Interviewer: The target is a DUF6968 domain-containing protein from Hyphomicrobiales, with this sequence: MTRTLRLSDEAATAITVRVFMPVQEDGDWSCAFSIGWPEQTLKRKIFGIDAIQSLELALRMIGTELYASEYHKAGRLIWLRPGAGYGFPVPNIIRDTLIGEDRDYL

The starting design is a 68-residue minibinder: SKLIIKEDGNDIELKSKNGSTDDLLFLIAYVFLRKLESQGEAGTERVIKIKKRMKKKYPEEYDEMFLQ

Folding the sequences together gives this model.
């Protein structure tokens, strides 16, 4: 599963977010994802009690990584429109970091 | 420990021994906080506010991760 964001620059550099199918691992379920930053691809894995929990928490970790990025901080990260958010949730205790439609719907 | 962060270079794995959603949400927020601090926000009102929320909502997890 993929979502492509872009940077507000001359090259409109693509930032590919990949979410992998949850797999059973070590008696639990793991969900991996990657974010293709220009300098380095970031890889994460979240373990949950079942496939749905691992997936749901991986989506929240993606939101967290995007909002913690220097690209977001600089206002350069775009999904649909500048300032509209990225369509990924975060943990509720940091939900005040959300912008645009993310703040309304996540 | 109940909360596990495994780091290998740029790769991070998050785990909780009991699989609690609250534990994993805490770990995700903890990673966010560490990133903000590494970006020069340590000691700011924003970081202090997040820490206070984490302590209030997840006191046991907070003590494990911040107080050793």

How does it sit on the target?

Designer: All the structures and binding outcomes here are computational estimates, and none has been measured. The binder's second strand pairs with a target strand, the backbones of binder Ile12 and Leu14 hydrogen bonding along target Lys43, Lys45 and Phe47. The binder's first helix lays Leu24, Leu25, Ile28 and Phe32 against a target helix that carries Leu57, Met61 and Thr64. Its second helix covers the target stretch from Ile93 to Thr97.

Each variant is compared with the parent sequence, meaning the best design so far, and a mutation is carried forward only if the variant ranks higher.

Interviewer: What does G19L do, in the loop before the binder's first helix?

Designer: It is predicted to diminish binding. The backbone of binder Gly19 hydrogen bonds to target Gln53, whereas leucine finds no lasting partner. Binder Ile12 also loses its strand pairing, and binder Asn10 its bond to target Thr41. Glycine allows backbone shapes that leucine resists, so the loop may need it to position the neighbouring strand.

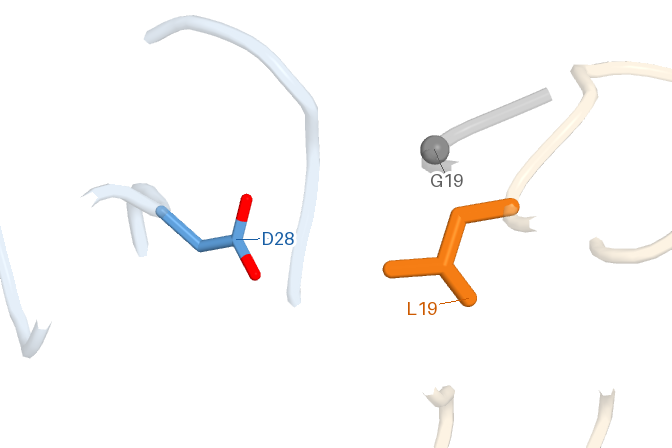
G19L is shown with target Asp28, with the old residue in gray, the new one in orange and the target's residue in blue. Each close-up shows one of several predicted models, with close polar atoms joined by dashes; the text follows the consensus of the predictions, so the two can differ.

Interviewer: What about R46M, in the second helix?

Designer: Computed binding goes down. Binder Arg46 hydrogen bonds to target Thr97, while methionine lies against target Tyr67, Ala68, Ile94 and Thr97. The binder shifts, gaining contacts with target Glu70 but losing those made by its own Asn10. The extra nonpolar contact apparently does not repay the lost bonds and altered seating.

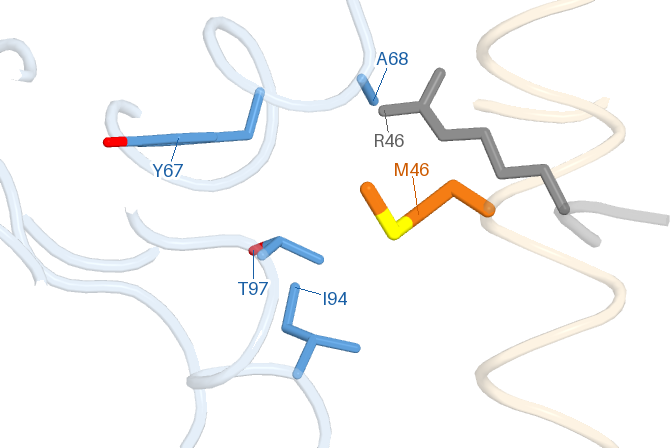
R46M is shown with target Tyr67, Ala68, Ile94 and Thr97, with the old binder laid onto the new pose.

Interviewer: How does I28V fare, in the first helix?

Designer: That variant ranks lower. Binder Ile28 reaches target Leu57, Arg60, Met61, Thr64 and Pro91. Valine, a carbon shorter, no longer reaches Leu57 or Arg60, and the backbone bond between binder Ile12 and target Lys43 goes too. In this parent sequence, either the thinner packing or the weakened strand pairing could be responsible.

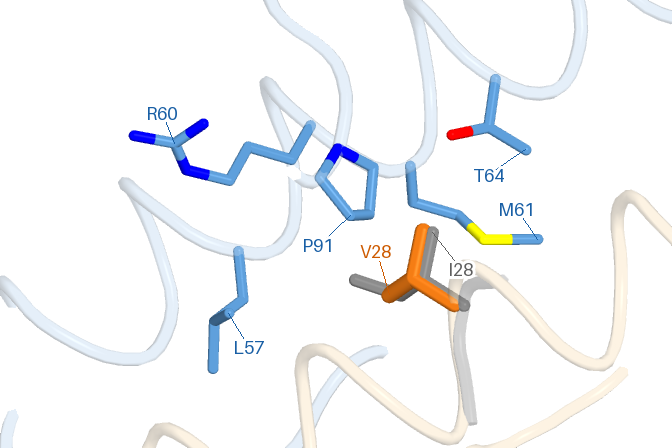
I28V is shown with target Leu57, Arg60, Met61, Thr64 and Pro91.

Interviewer: And M54Q, in the second helix?

Designer: The predicted effect is strongly negative. Binder Met54 only grazes target Ile93, and glutamine actually makes fuller contact with it. Hydrogen bonds to the backbone of target Thr41 and Lys43 disappear, but the contacts do not readily explain so large a drop. Perhaps methionine supports the binder's own core, where a polar amide would fit poorly.

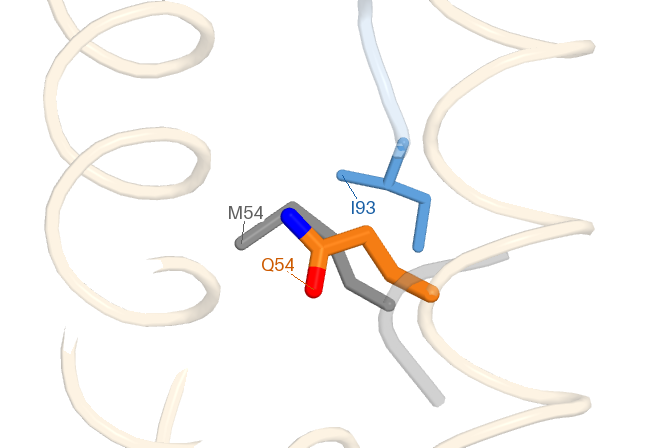
M54Q is shown beside target Ile93.

Interviewer: What happens with Q39R, at the end of the first helix?

Designer: Computed binding is about level, so glutamine stays. Binder Gln39 bonds to the backbone of target Ala68 and rests against Glu70. Arginine keeps both and adds a bond to the backbone of target Ser69. However, it brings positive charge near target Lys73, which loses its salt bridge to binder Glu41. The gains and losses plausibly cancel.

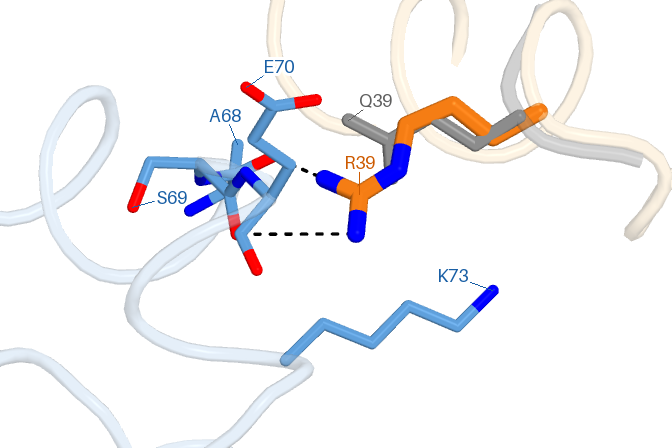
Q39R is shown with target Ala68, Ser69, Glu70 and Lys73.

Interviewer: On the pairing strand, what does E13H do?

Designer: It ranks about the same and is not kept. Binder Glu13 lies against target Lys45 and Phe47, forming a salt bridge with the lysine. Histidine touches only Lys45, and binder Phe32 slips away from target Tyr67. That suggests the salt bridge is dispensable, as charge pairs exposed to water often are.

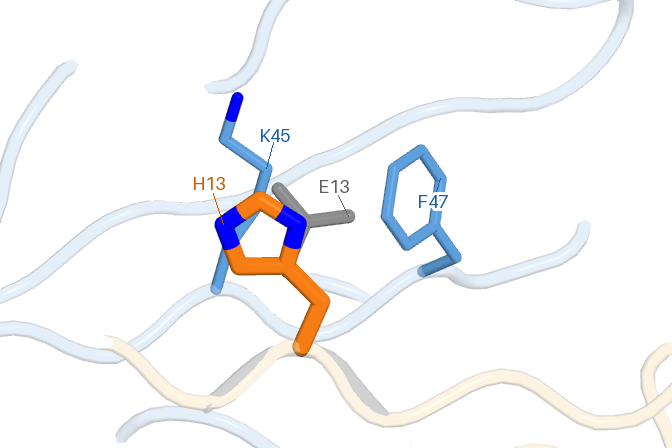
E13H is shown with target Lys45 and Phe47.

Interviewer: And E13T, at the same position?

Designer: This mutation is predicted to boost binding, and it enters the parent sequence. Threonine gives up the salt bridge but stays against both target Lys45 and Phe47. Binder Leu24 and Ile28 now reach target Ile46, although binder Val31 leaves target Met61. Threonine branches close to the backbone and favors strands more than glutamate or histidine does, so it may steady the paired edge.

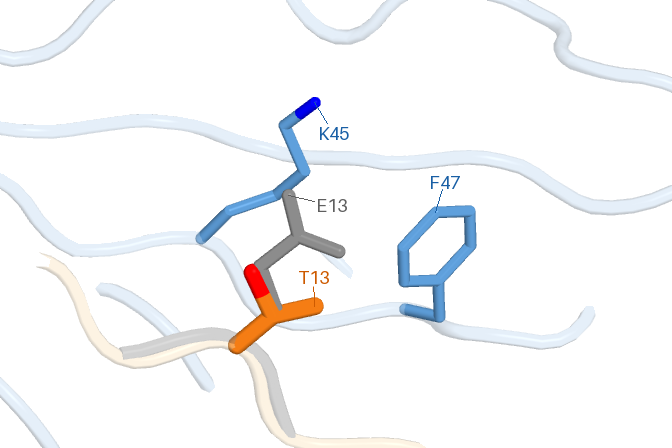
E13T is shown with target Lys45 and Phe47.

Interviewer: What about T21H, at the start of the first helix?

Designer: Computed binding goes up, so the parent sequence now carries E13T+T21H. Binder Thr21 hydrogen bonds to target Gln53. Histidine instead rests its ring against target Gln53 and Leu57 and bonds to Glu56. Combining packing with a longer polar reach seems to outweigh the loss of the bond from binder Gly19 to target Gln53.

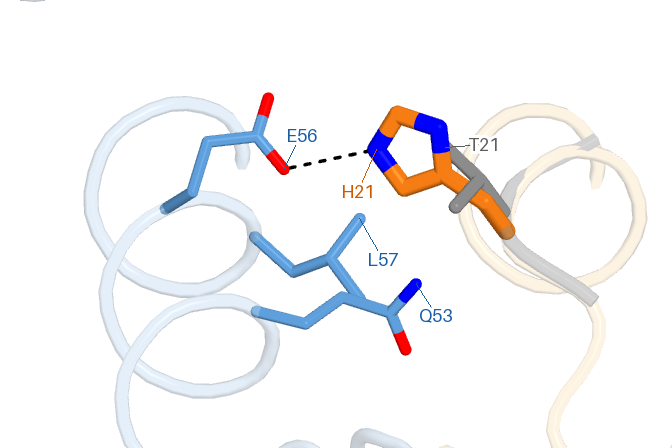
T21H is shown with target Gln53, Glu56 and Leu57.

Interviewer: Further along that helix, how does F32I do?

Designer: The variant is less likely to bind, by the model. Binder Phe32 spans target Thr64, Tyr67, Ala68, Ile94 and Thr97, while isoleucine retains only Thr64 and Ala68. Binder Ile28 also loses target Arg60, and new contacts from binder Asn10 and Leu36 do not compensate. The aromatic ring probably matters because it bridges the target helix and the region around target Ile94.

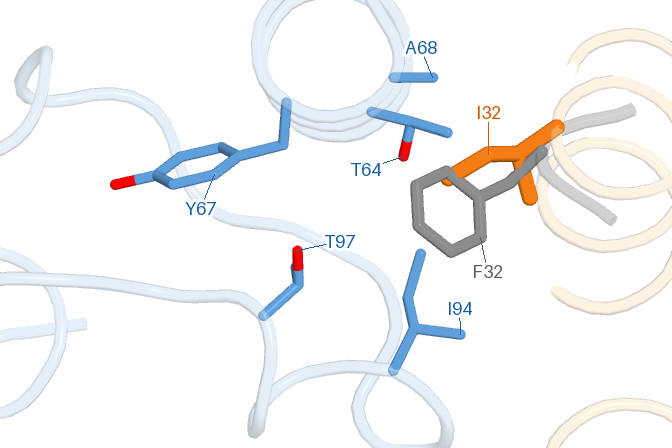
F32I is shown with target Thr64, Tyr67, Ala68, Ile94 and Thr97.

Interviewer: What does H21N do?

Designer: It ranks lower. Asparagine hydrogen bonds to target Gln53, much as threonine does, and binder Gly19 regains its bond there too. Gone are histidine's bond to target Glu56 and its contact with Leu57. A small polar side chain appears unable to cover the same ground.

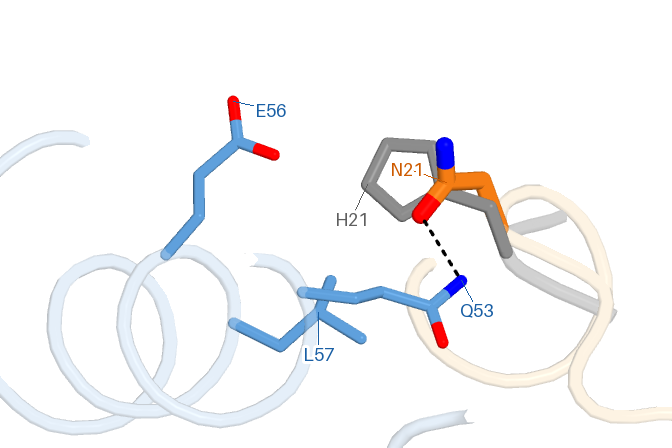
H21N is shown with target Gln53, Glu56 and Leu57.

Interviewer: And A29V, in the middle of the first helix?

Designer: The predicted effect is positive, and A29V joins the parent sequence. Binder Ala29 touches only target Ile93, whereas valine meets Pro91, Ile93 and Ile94. Its added methyl groups likely fill space against this nonpolar patch, which seems worth the lost contact between binder Phe32 and target Thr97.

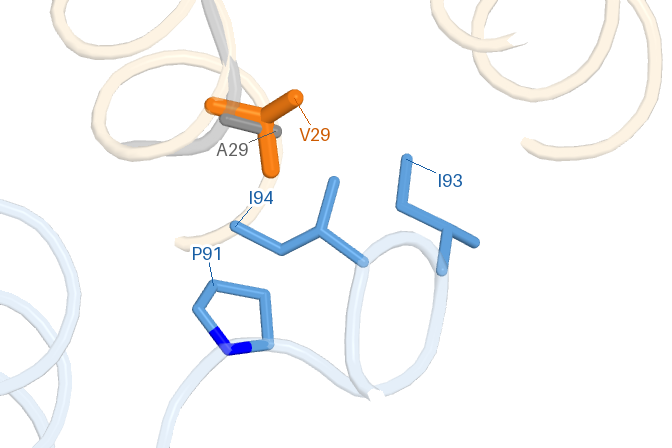
A29V is shown with target Pro91, Ile93 and Ile94.

Interviewer: With that valine present, what comes of the reversion H21T?

Designer: Computed binding goes down, so histidine remains. Threonine restores the hydrogen bonds from binder positions 19 and 21 to target Gln53, but gives up target Glu56 and Leu57. This agrees with the asparagine result and suggests that the ring's reach still counts alongside binder Val29.

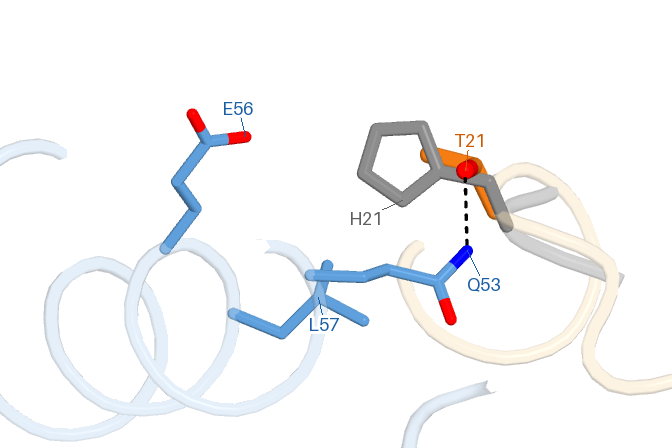
H21T is shown with target Gln53, Glu56 and Leu57.

Interviewer: How about I50V, in the second helix?

Designer: The predicted effect is neutral, and isoleucine stays. Either side chain sits against target Ile94, so the extra carbon seems unnecessary for that contact. Binder Ile28 loses touch with target Leu57, at no evident cost.

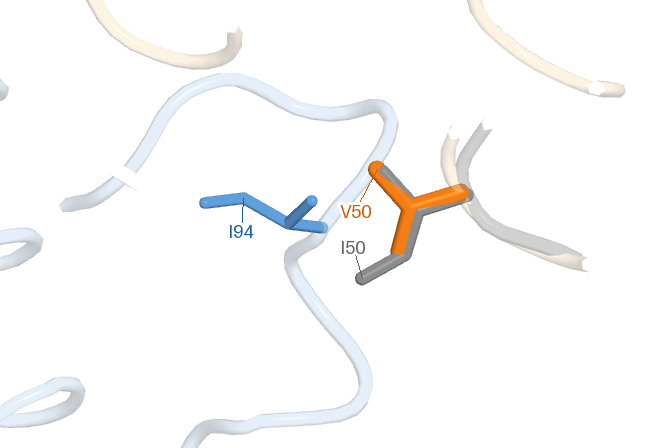
I50V is shown beside target Ile94.

Interviewer: What does I28V do in the current parent sequence?

Designer: Here it ranks about the same, and it is not adopted. Valine keeps target Met61, Thr64 and Pro91 while losing Ile46, Leu57 and Arg60. Unlike in the earlier I28V variant, the strand pairing survives. The intervening mutations may make the interface more tolerant, though no variant shows which of them is responsible.

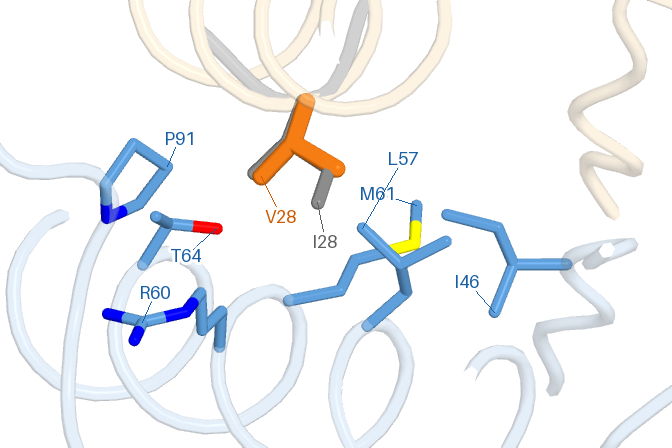
I28V is shown with target Ile46, Leu57, Arg60, Met61, Thr64 and Pro91.

Interviewer: And K15Q, on the pairing strand?

Designer: Computed binding holds steady, so lysine is retained. Both binder Lys15 and its replacement lean on target Phe47. That contact probably depends on the side chain's carbon stem more than on its charge.

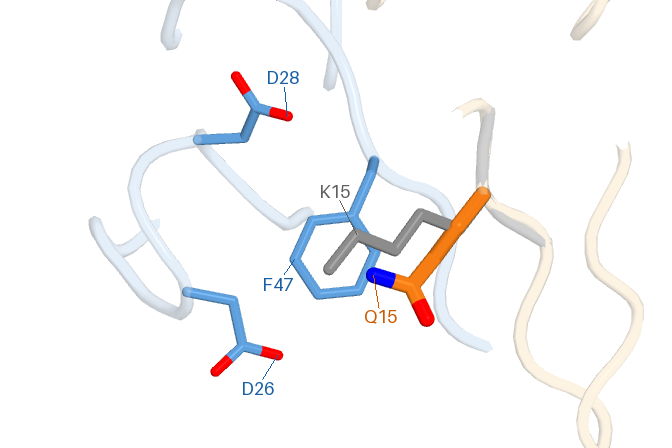
K15Q is shown with target Asp26, Asp28 and Phe47.

Interviewer: What about K57N, at the end of the second helix?

Designer: The variant is about as likely to bind, by the model, and the parent sequence stands. Binder Lys57 touches target Ile93, and so does asparagine. Neither length nor positive charge appears decisive here.

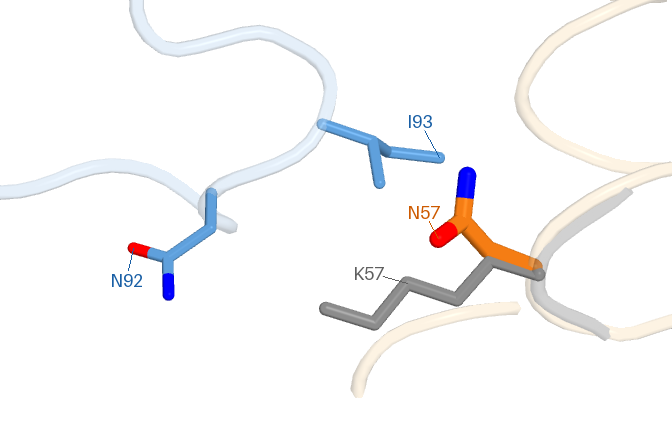
K57N is shown with target Asn92 and Ile93.

Interviewer: Which design ranks highest overall?

Designer: The one carrying E13T+T21H+A29V. It ranks far higher than the starting design, and its interface is predicted with confidence. Its sequence is: SKLIIKEDGNDITLKSKNGSHDDLLFLIVYVFLRKLESQGEAGTERVIKIKKRMKKKYPEEYDEMFLQ

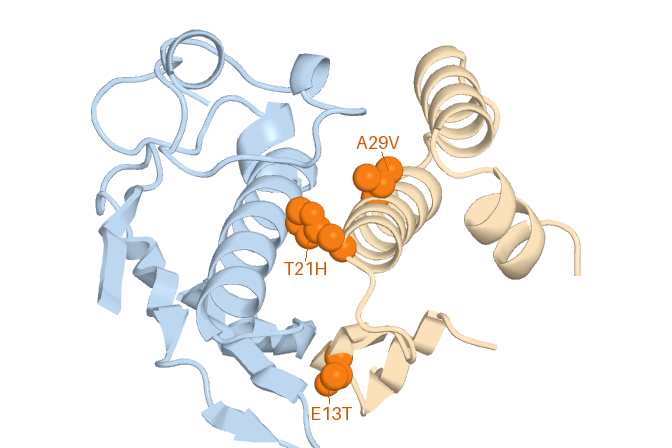
The whole final complex is shown with the target in pale blue, the binder in pale orange and the side chains changed by E13T+T21H+A29V as orange spheres.

Interviewer: So what does this target want from a binder?

Designer: The predictions favor a paired strand beside a closely fitted, largely nonpolar helix face. On the binder's strand, Ile12 and Leu14 supply the backbone pairing, and strand-forming threonine at position 13 is preferred to a salt-bridging glutamate. On its first helix, they favor histidine at 21 to reach target Glu56 and Leu57, valine at 29 against target Pro91, Ile93 and Ile94, and phenylalanine at 32 to bridge from the target helix to that patch. Isoleucine is the safer choice at binder position 28, although valine can be tolerated, and positions 15, 39, 50 and 57 accept the alternatives tried.

In the binder, the predictions argue against leucine in place of Gly19, small polar residues at 21, isoleucine at 32 and methionine in place of the hydrogen-bonding Arg46. Above all they disfavor glutamine in place of Met54, even though that methionine hardly meets the target.